# Fitting a nanobody to a helical face of a GYD domain protein

The target was a GYD domain-containing protein from a Chloroflexota bacterium, and the sequence used may be a single domain of it. The binding site was a mostly helical surface bordered by loops.

Target sequence: MATYIMLLKWTQQGVRAVTEAPDRIKQNRATADQMGIRSVGIWVTMGEYDLAAVFDAPDDQTMAAFALAVARRENSTSQTMRAFSEDEFVQIASGLPKDAGG

Starting nanobody (VHH) sequence: QVQLVESGGGLVQAGGSLRLSCAASGSTSSIYNVGWYRQAPGKERELVAAILIGRGITYYADSVKGRFTISRDNAKNTVYLQMNSLKPEDTAVYYCAALDLTLEYFYWGQGTQVTVSS

Computed backbone of the complex, before any changes:
């Protein structure tokens, strides 16, 4: 399982039907569930982005397929970031050379 | 249009095994993956296992991992759930569901009862 952060913006179509967004979110969670993607948290946000979500997914291809499926419905666009926990980052950092120059 | 038919449910003693089948018909080439769900009385339906048709990748709920195995027979358009080391808490109606290639629409079977007696 790997962690991903997804930031979404409503399209013109998505905002015109924003009263349907709660149902769209529920549908996306059901899709994610059957794909083995766990919804860690979902927030509707103010500012540059309209929704932020955190997912645990089995692999990159599964998360990419889910993100594309959401996007092809044309209610939102998104950016998806592979995220590492603080503990995971400690492991990544410990594997780096102490000084590449010596 | 996809139709799913479950079979293989029944009564079994704790520690026993059952194999459920989910036979798909109709537009089966439009299926992305198949999942098995279960619903006990008064509880929400929960996913227990899923298999991606093309790549054969599988997912299991923690409560069944190591005891249940999902597999498929492409020639028969059938997905199986092998349930070993059954416990009374596995008692539920088991449903299969197909997610279509657009990842938007679900097709559900009718369900099959599994009862695990102590």
């Amino acid at each position: 399982m790997a962690t991903y952060i997804m930031l979404l913006k409503w399209t013109q179509q998505g905002v015109r039907a924003v009263t349907e967004a709660p149902d769209r979110i529920k549908q996306n969670r059901a899709t994610a569930d059957q794909m083995g993607i766990r919804s860690v948290g979902i927030w509707v946000t103010m500012g540059e982005y309209d929704l932020a979500a955190v997912f645990d997914a089995p692999d990159d291809q599964t998360m990419a397929a889910f993100a594309l499926a959401v996007a092809r419905r044309e209610n939102s666009t998104s950016q998806t970031m592979r995220a590492f926990s603080e503990d995971e980052f400690v492991q990544i950092a410990s594997g780096l050379p102490k000084d590449a120059g010596g | 249009q996809v139709q799913l038919v479950e079979s293989g449910g029944g009564l079994v003693q704790a520690g026993g095994s059952l194999r459920l089948s989910c036979a798909a018909s109709g537009s089966t080439s439009s299926i992305y993956n198949v999942g098995w769900y279960r619903q006990a009385p008064g509880k929400e339906r929960e996913l227990v296992a899923a298999i991606l048709i093309g790549r054969g990748i599988t997912y299991y709920a923690d409560s069944v991992k190591g005891r249940f195995t999902i597999s498929r027979d492409n020639a028969k358009n059938t997905v199986y759930l092998q349930m070993n080391s059954l416990k009374p808490e596995d008692t539920a109606v088991y449903y299969c569901a197909a997610l279509d290639l657009t990842l938007e629409y679900f097709y559900w079977g009718q369900g099959t009862q599994v009862t695990v007696s102590s």

Residues are numbered sequentially along each chain, without an antibody numbering scheme. All structures and effects on binding were computed, and none was tested by experiment.

One side of the site ran from target Q27 to G36, and the other from P58 to R73. In the starting design, binder N33 in CDR1, Y37 in the framework and the backbone of A97 formed hydrogen bonds with target Q34, while binder Y32 lay against target M35. From CDR2, R55 reached target Q61 and Y59 covered target G36. CDR3 placed L103, E104 and F106 along the target's helices.

Each mutant was made from the working design, meaning the best one so far, and compared with it.

## CDR1 and CDR2 around target Q34 and M35

The first mutant changed N to S at position 33 of CDR1, and the modelled interface improved. Asparagine had formed hydrogen bonds with both the side chain and the backbone of target Q34. Serine kept these and also bonded to Q34 through its own backbone. Nearby, binder A50 met target Q34, binder L52 met target M35, and binder R55 moved its hydrogen bond from target Q61 to T62. The shorter polar side chain may have let the surfaces settle closer together. S33 was carried forward.

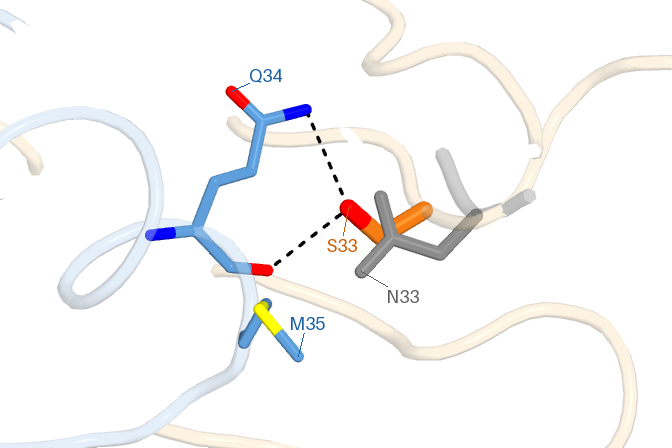
N to S at binder position 33 beside target Q34 and M35, with the old side chain in gray, the new one in orange and target residues in blue. Here and below, any dashes link polar atoms that lie close in one sampled model; the discussion ignores those that don't recur across predictions.

With L to F at position 52 of CDR2, predicted affinity decreased sharply. Leucine had rested against target M35, and the phenyl ring touched Q34 and G36 as well. However, binder A50, I57 and Y59 lost their respective contacts with target Q34, P58 and G36. The larger ring probably gained its reach by holding its neighbors off the surface. L52 stayed.

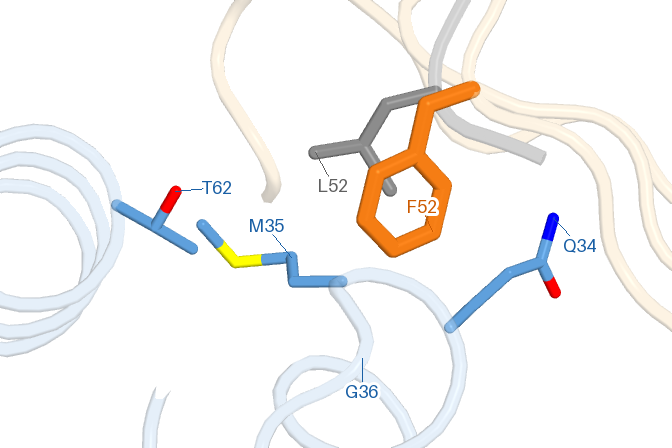
L to F at binder position 52, with target Q34, M35, G36 and T62.

Changing G to M at position 35 of CDR1 made the nanobody far less likely to bind, by the model. The binder's glycine had only grazed target Q34, and with methionine there the complex could not be modelled with confidence. Glycine has no side chain, so a likely explanation is that it left room the interface needed. The change was dropped.

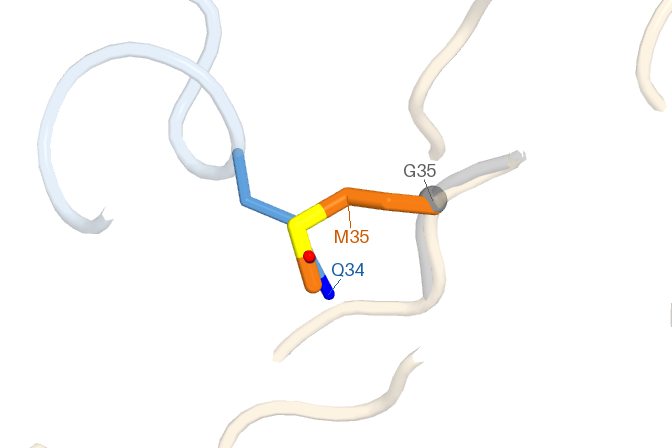
G to M at binder position 35 near target Q34, with the mutant laid onto the earlier design's pose.

A mutant with L to I at position 52 ranked about the same as the working design. Isoleucine lay against target M35 as leucine had, although binder Y37 lost its packing against target Q34. Together with the phenylalanine result, this suggested that the position accepted a medium-sized aliphatic side chain more readily than a ring. The working design kept leucine.

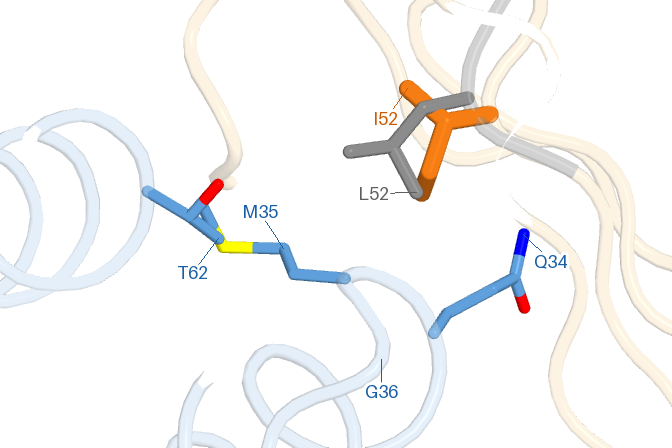
L to I at binder position 52, with target Q34, M35, G36 and T62.

The change from R to Y at position 55 of CDR2 caused the modelled interface to deteriorate greatly. Arginine had formed a salt bridge with target D59, lain along Q61 and made a hydrogen bond to T62. Tyrosine found no consistent partner, and binder I57 lost contact with target P58. A rigid, neutral ring seemed a poor substitute for a flexible, positively charged side chain facing an aspartate. R55 was retained.

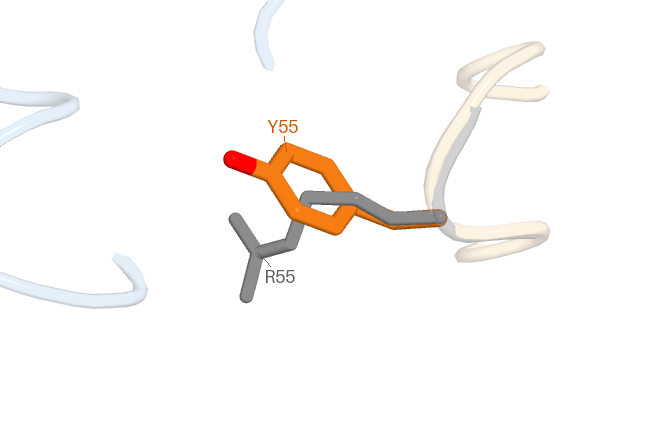
R to Y at binder position 55, with the old binder laid onto the new pose.

Next came A to R at position 50 of CDR2, which ranked far worse. Alanine's methyl group had sat against target Q34, whereas the arginine mutant had no reliable placement on the target. A long, charged side chain was probably too much for a space that suited a methyl group, and alanine remained.

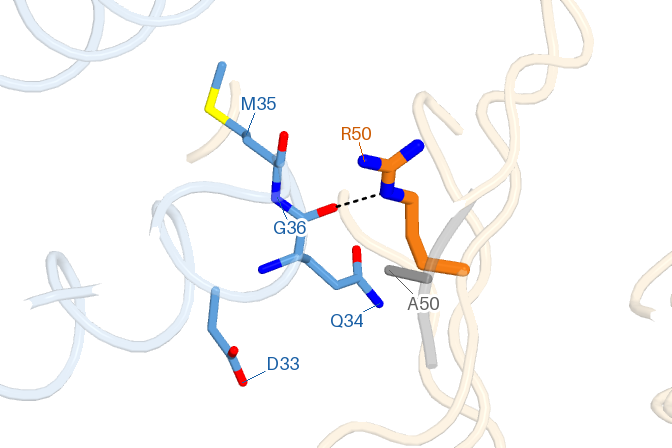
A to R at binder position 50, with target D33, Q34, M35 and G36.

## CDR3 along the helices

Predicted affinity fell steeply with F to Q at position 106 of CDR3. Phenylalanine had covered target A30, T31 and Q34, neighbors on one face of a helix. Glutamine touched only Q34 and formed a hydrogen bond with it. Meanwhile, binder S33 and Y37 lost hydrogen bonds to that same residue, and Y37 lost its packing there too. The new polar group may have competed with Q34's existing partners while giving up the ring's broad coverage. F106 stayed.

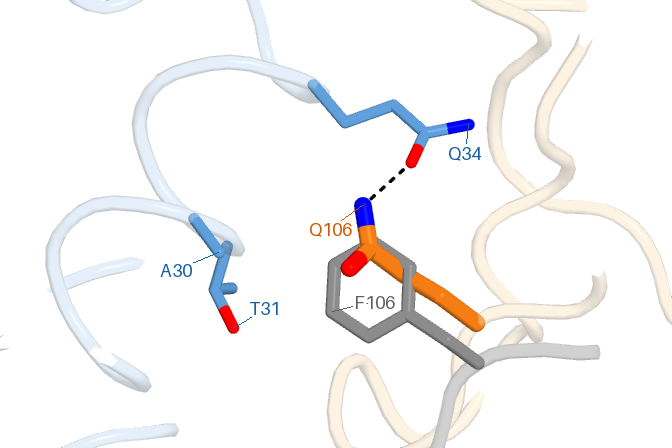
F to Q at binder position 106, with target A30, T31 and Q34.

After L to I at position 103 of CDR3, the nanobody was more likely to bind, by the model. Leucine had contacted target M35, A65 and A69, with a backbone hydrogen bond to R73, while isoleucine merely brushed R73. Other binder residues gained contacts: Y32 with target A65, L101 with target M35, and L99 with target T31 as it left Q34.

Isoleucine branches next to the backbone and may have favored a loop shape that brought these neighbors into play. The changed residue's own contacts would have been a misleading guide here. I103 joined S33 in the working design.

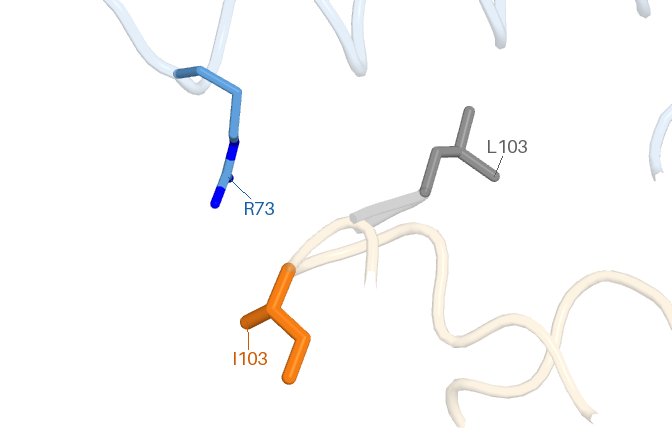
L to I at binder position 103 near target R73, with the old binder laid onto the new pose.

The mutant with E to T at position 104 of CDR3 ranked worse. Glutamate had lain against target Q27 and T31 and formed a hydrogen bond with T31. Threonine preserved only the backbone hydrogen bond to Q27. The surrounding contacts also shifted: binder I103 met target M35 and A65, and L99 returned to Q34, while binder Y32 left A65 and L101 left M35 and A69. Threonine may have been too short to rest on T31, undoing part of the loop's new arrangement. E104 was kept.

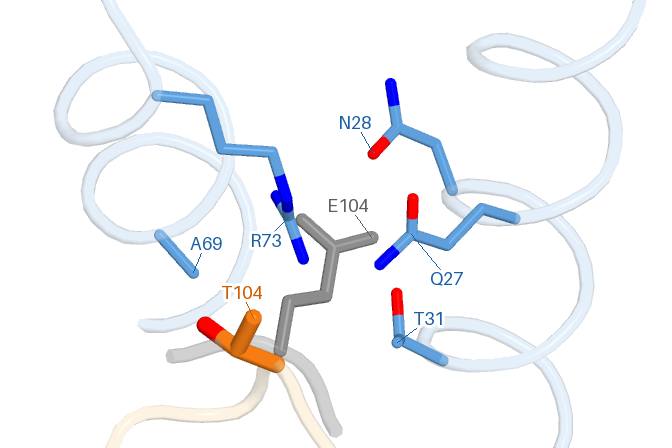
E to T at binder position 104, with target Q27, N28, T31, A69 and R73.

Changing F to T at position 106 brought a large decrease in predicted affinity. Where the ring had spanned target A30, T31 and Q34, there was now a small polar side chain, and the model gave no dependable arrangement of the complex. As with glutamine, the loss of a broad hydrophobic surface was a plausible cause. The mutant was set aside.

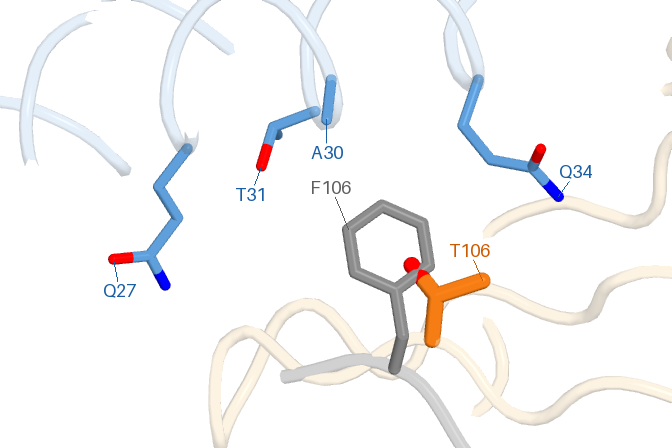
F to T at binder position 106, with target Q27, A30, T31 and Q34.

## The surroundings of target Q34 and the neighboring loops

With G to Q at position 35 of CDR1, the design ranked far worse. Glycine's slight contact with target Q34 gave way to a complex that could not be placed with confidence. Polar glutamine and nonpolar methionine had fared alike at this binder position, which pointed to bulk as the shared problem. Glycine stayed.

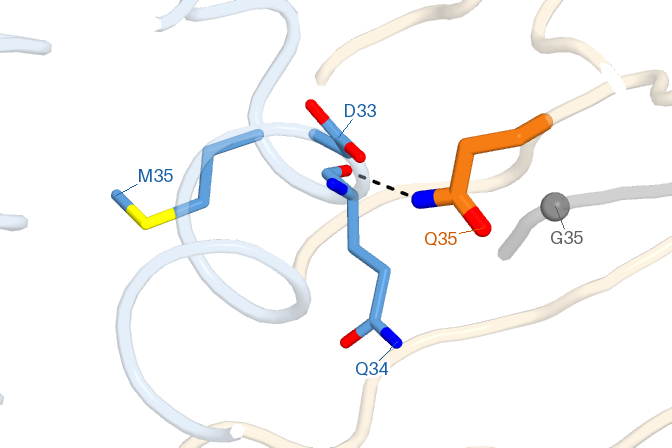
G to Q at binder position 35, with target D33, Q34 and M35.

The modelled interface deteriorated with F to M at position 106. Methionine maintained contact with target A30 and Q34 but did not reach T31. The penalty was smaller than for glutamine or threonine, consistent with a hydrophobic chain replacing part of the ring's surface. The working design retained phenylalanine.

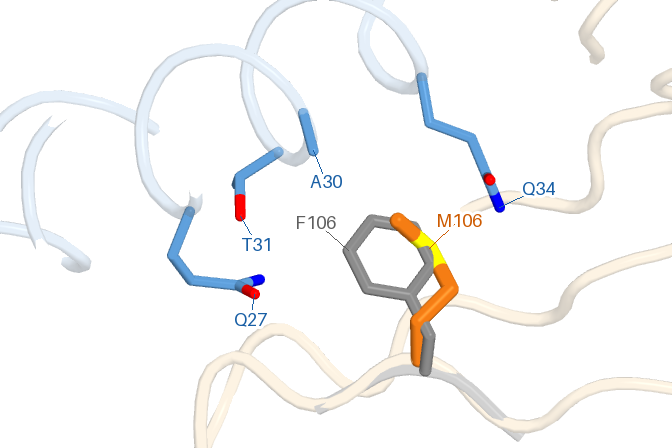
F to M at binder position 106, with target Q27, A30, T31 and Q34.

A change of R to T at position 55 left the nanobody less likely to bind, by the model. Threonine made no lasting contact with the target, giving up arginine's interactions with D59, Q61 and T62. Binder L99 regained contact with target Q34, but this did not make up the difference. Both replacements at position 55 suggested that charge and reach mattered, so arginine remained.

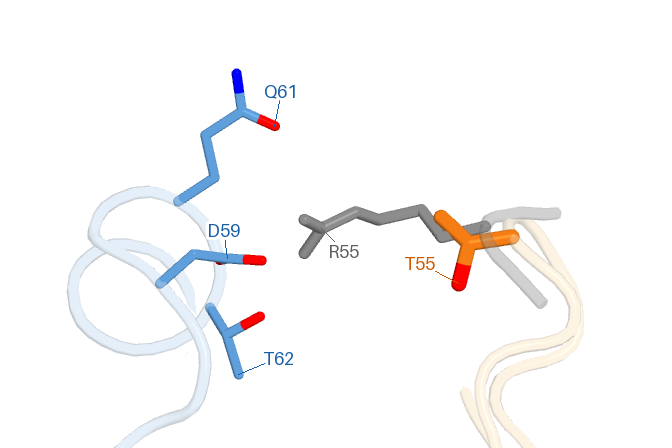
R to T at binder position 55, with target D59, Q61 and T62.

When the change was Y to F at position 59 of CDR2, predicted affinity increased. Tyrosine had rested on target G36, and phenylalanine extended that contact to M35 and P58. Removing the hydroxyl may have let the ring sit more snugly among these nonpolar groups. Farther away, binder E104 gained a hydrogen bond to target N28. F59 was carried forward with S33 and I103.

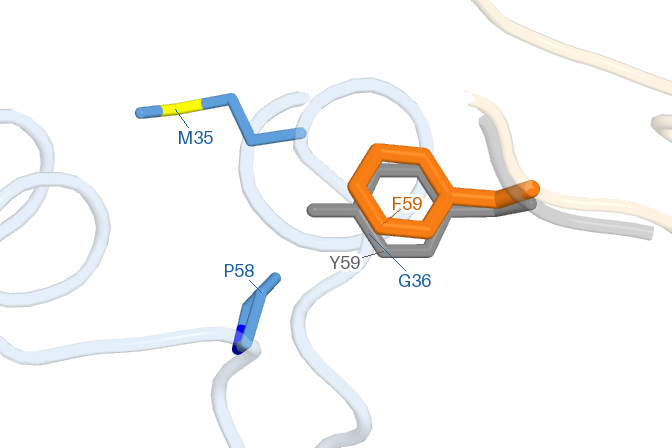
Y to F at binder position 59, with target M35, G36 and P58.

## Along the target helix from Q27 to Q34

The mutant carrying Y to W at position 105 of CDR3 showed essentially unchanged predicted affinity. Tyrosine had only skimmed target Q27, and tryptophan had no persistent target contact. This side chain probably lay at the edge of the interface, where a larger ring made little difference. Y105 was left in place.

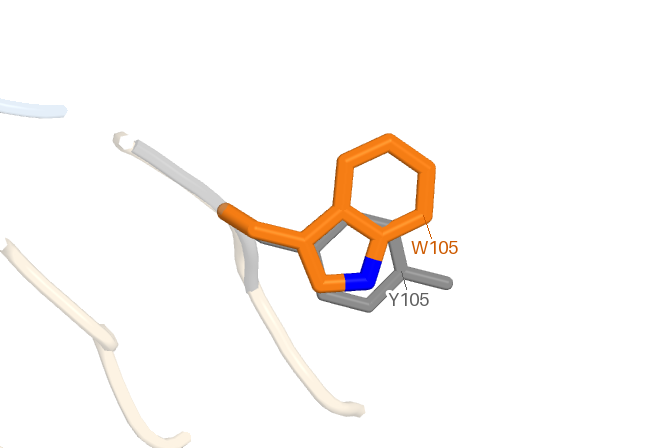
Y to W at binder position 105, with no target residue close enough to be drawn.

On changing S to A at position 33, the modelled interface deteriorated markedly. Alanine kept the hydrogen bond from its own backbone to target Q34, but lost serine's other bonds and packing with that residue. Binder E104 also lost its bond to target N28. Serine's advantage over asparagine therefore seemed to depend on combining small size with a hydrogen-bonding group. S33 stayed.

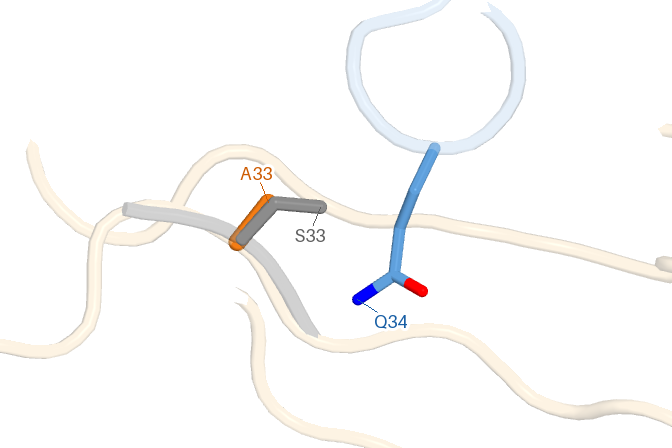
S to A at binder position 33, with target Q34.

With E to L at position 104, the nanobody was about as likely to bind as before, by the model. Leucine gave up glutamate's hydrogen bonds to target N28 and T31, but kept the backbone bond to Q27, still lay against T31, and reached A69 and R73. The added packing apparently offset the lost polar contacts. Unlike threonine, both longer side chains maintained contact with T31. The working design kept glutamate.

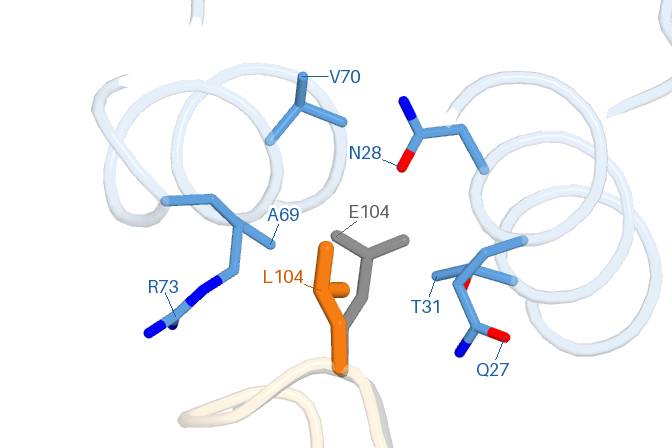
E to L at binder position 104, with target Q27, N28, T31, A69, V70 and R73.

Changing A to D at position 50 decreased predicted affinity greatly. Aspartate still touched target Q34, as alanine had, but binder F59 lost contact with target M35. The hydrogen bonds from binder T102's backbone to target R73 and from binder E104 to target N28 also disappeared. Since arginine had fared poorly too, extra bulk or the burial of either charge was the likely difficulty. A50 was retained.

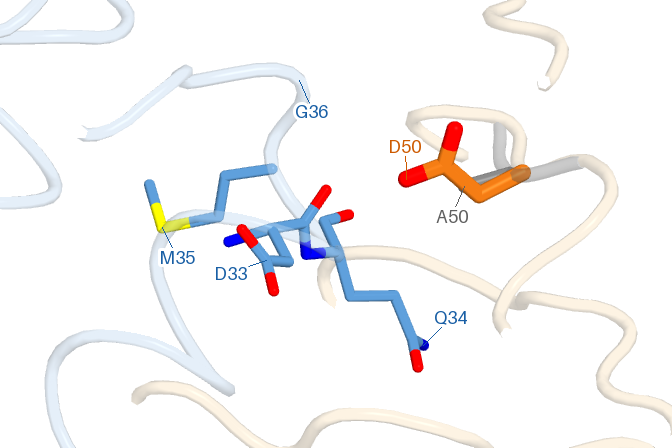
A to D at binder position 50, with target D33, Q34, M35 and G36.

## The whole interface

The best design combined N to S at position 33, Y to F at position 59 and L to I at position 103. It ranked far better than the starting nanobody, and its interface was predicted with confidence.

Final sequence: QVQLVESGGGLVQAGGSLRLSCAASGSTSSIYSVGWYRQAPGKERELVAAILIGRGITFYADSVKGRFTISRDNAKNTVYLQMNSLKPEDTAVYYCAALDLTIEYFYWGQGTQVTVSS

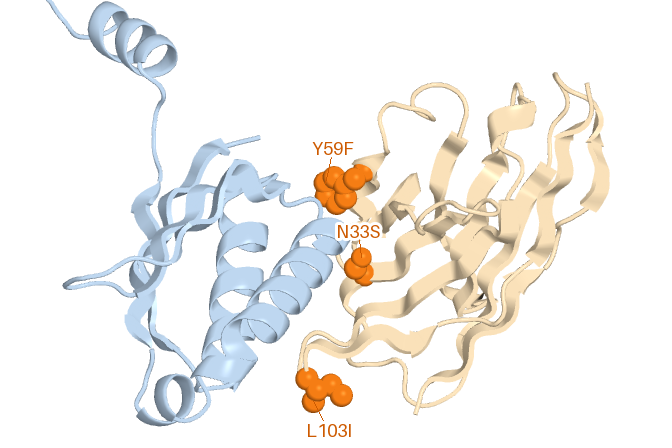
The final complex, with the target in pale blue, the binder in pale orange and the side chains that differ from the start as orange spheres.

The predictions favored a binder that closely surrounded target Q34. Binder S33, Y37 and the backbone of A97 supplied hydrogen bonds, while G35 and A50 appeared to provide room. Position 33 did best with a small hydroxyl-bearing side chain, and position 106 with an aromatic ring spanning target A30, T31 and Q34.

Around target M35, the favored surface was hydrophobic, built from binder Y32, L52, F59, L99 and L101. Leucine or isoleucine suited position 52, phenylalanine suited 59, and isoleucine at 103 seemed to help through its neighbors. Toward the edges, the models preferred arginine at 55, facing target D59, and a side chain at 104 long enough to rest on target T31, whether glutamate or leucine.

By these predictions, the changes to avoid in the binder were bulk at 35, larger charged residues at 50, a ring at 52, loss of side-chain hydrogen bonding at 33, loss of arginine at 55, a short side chain at 104 and removal of the ring at 106.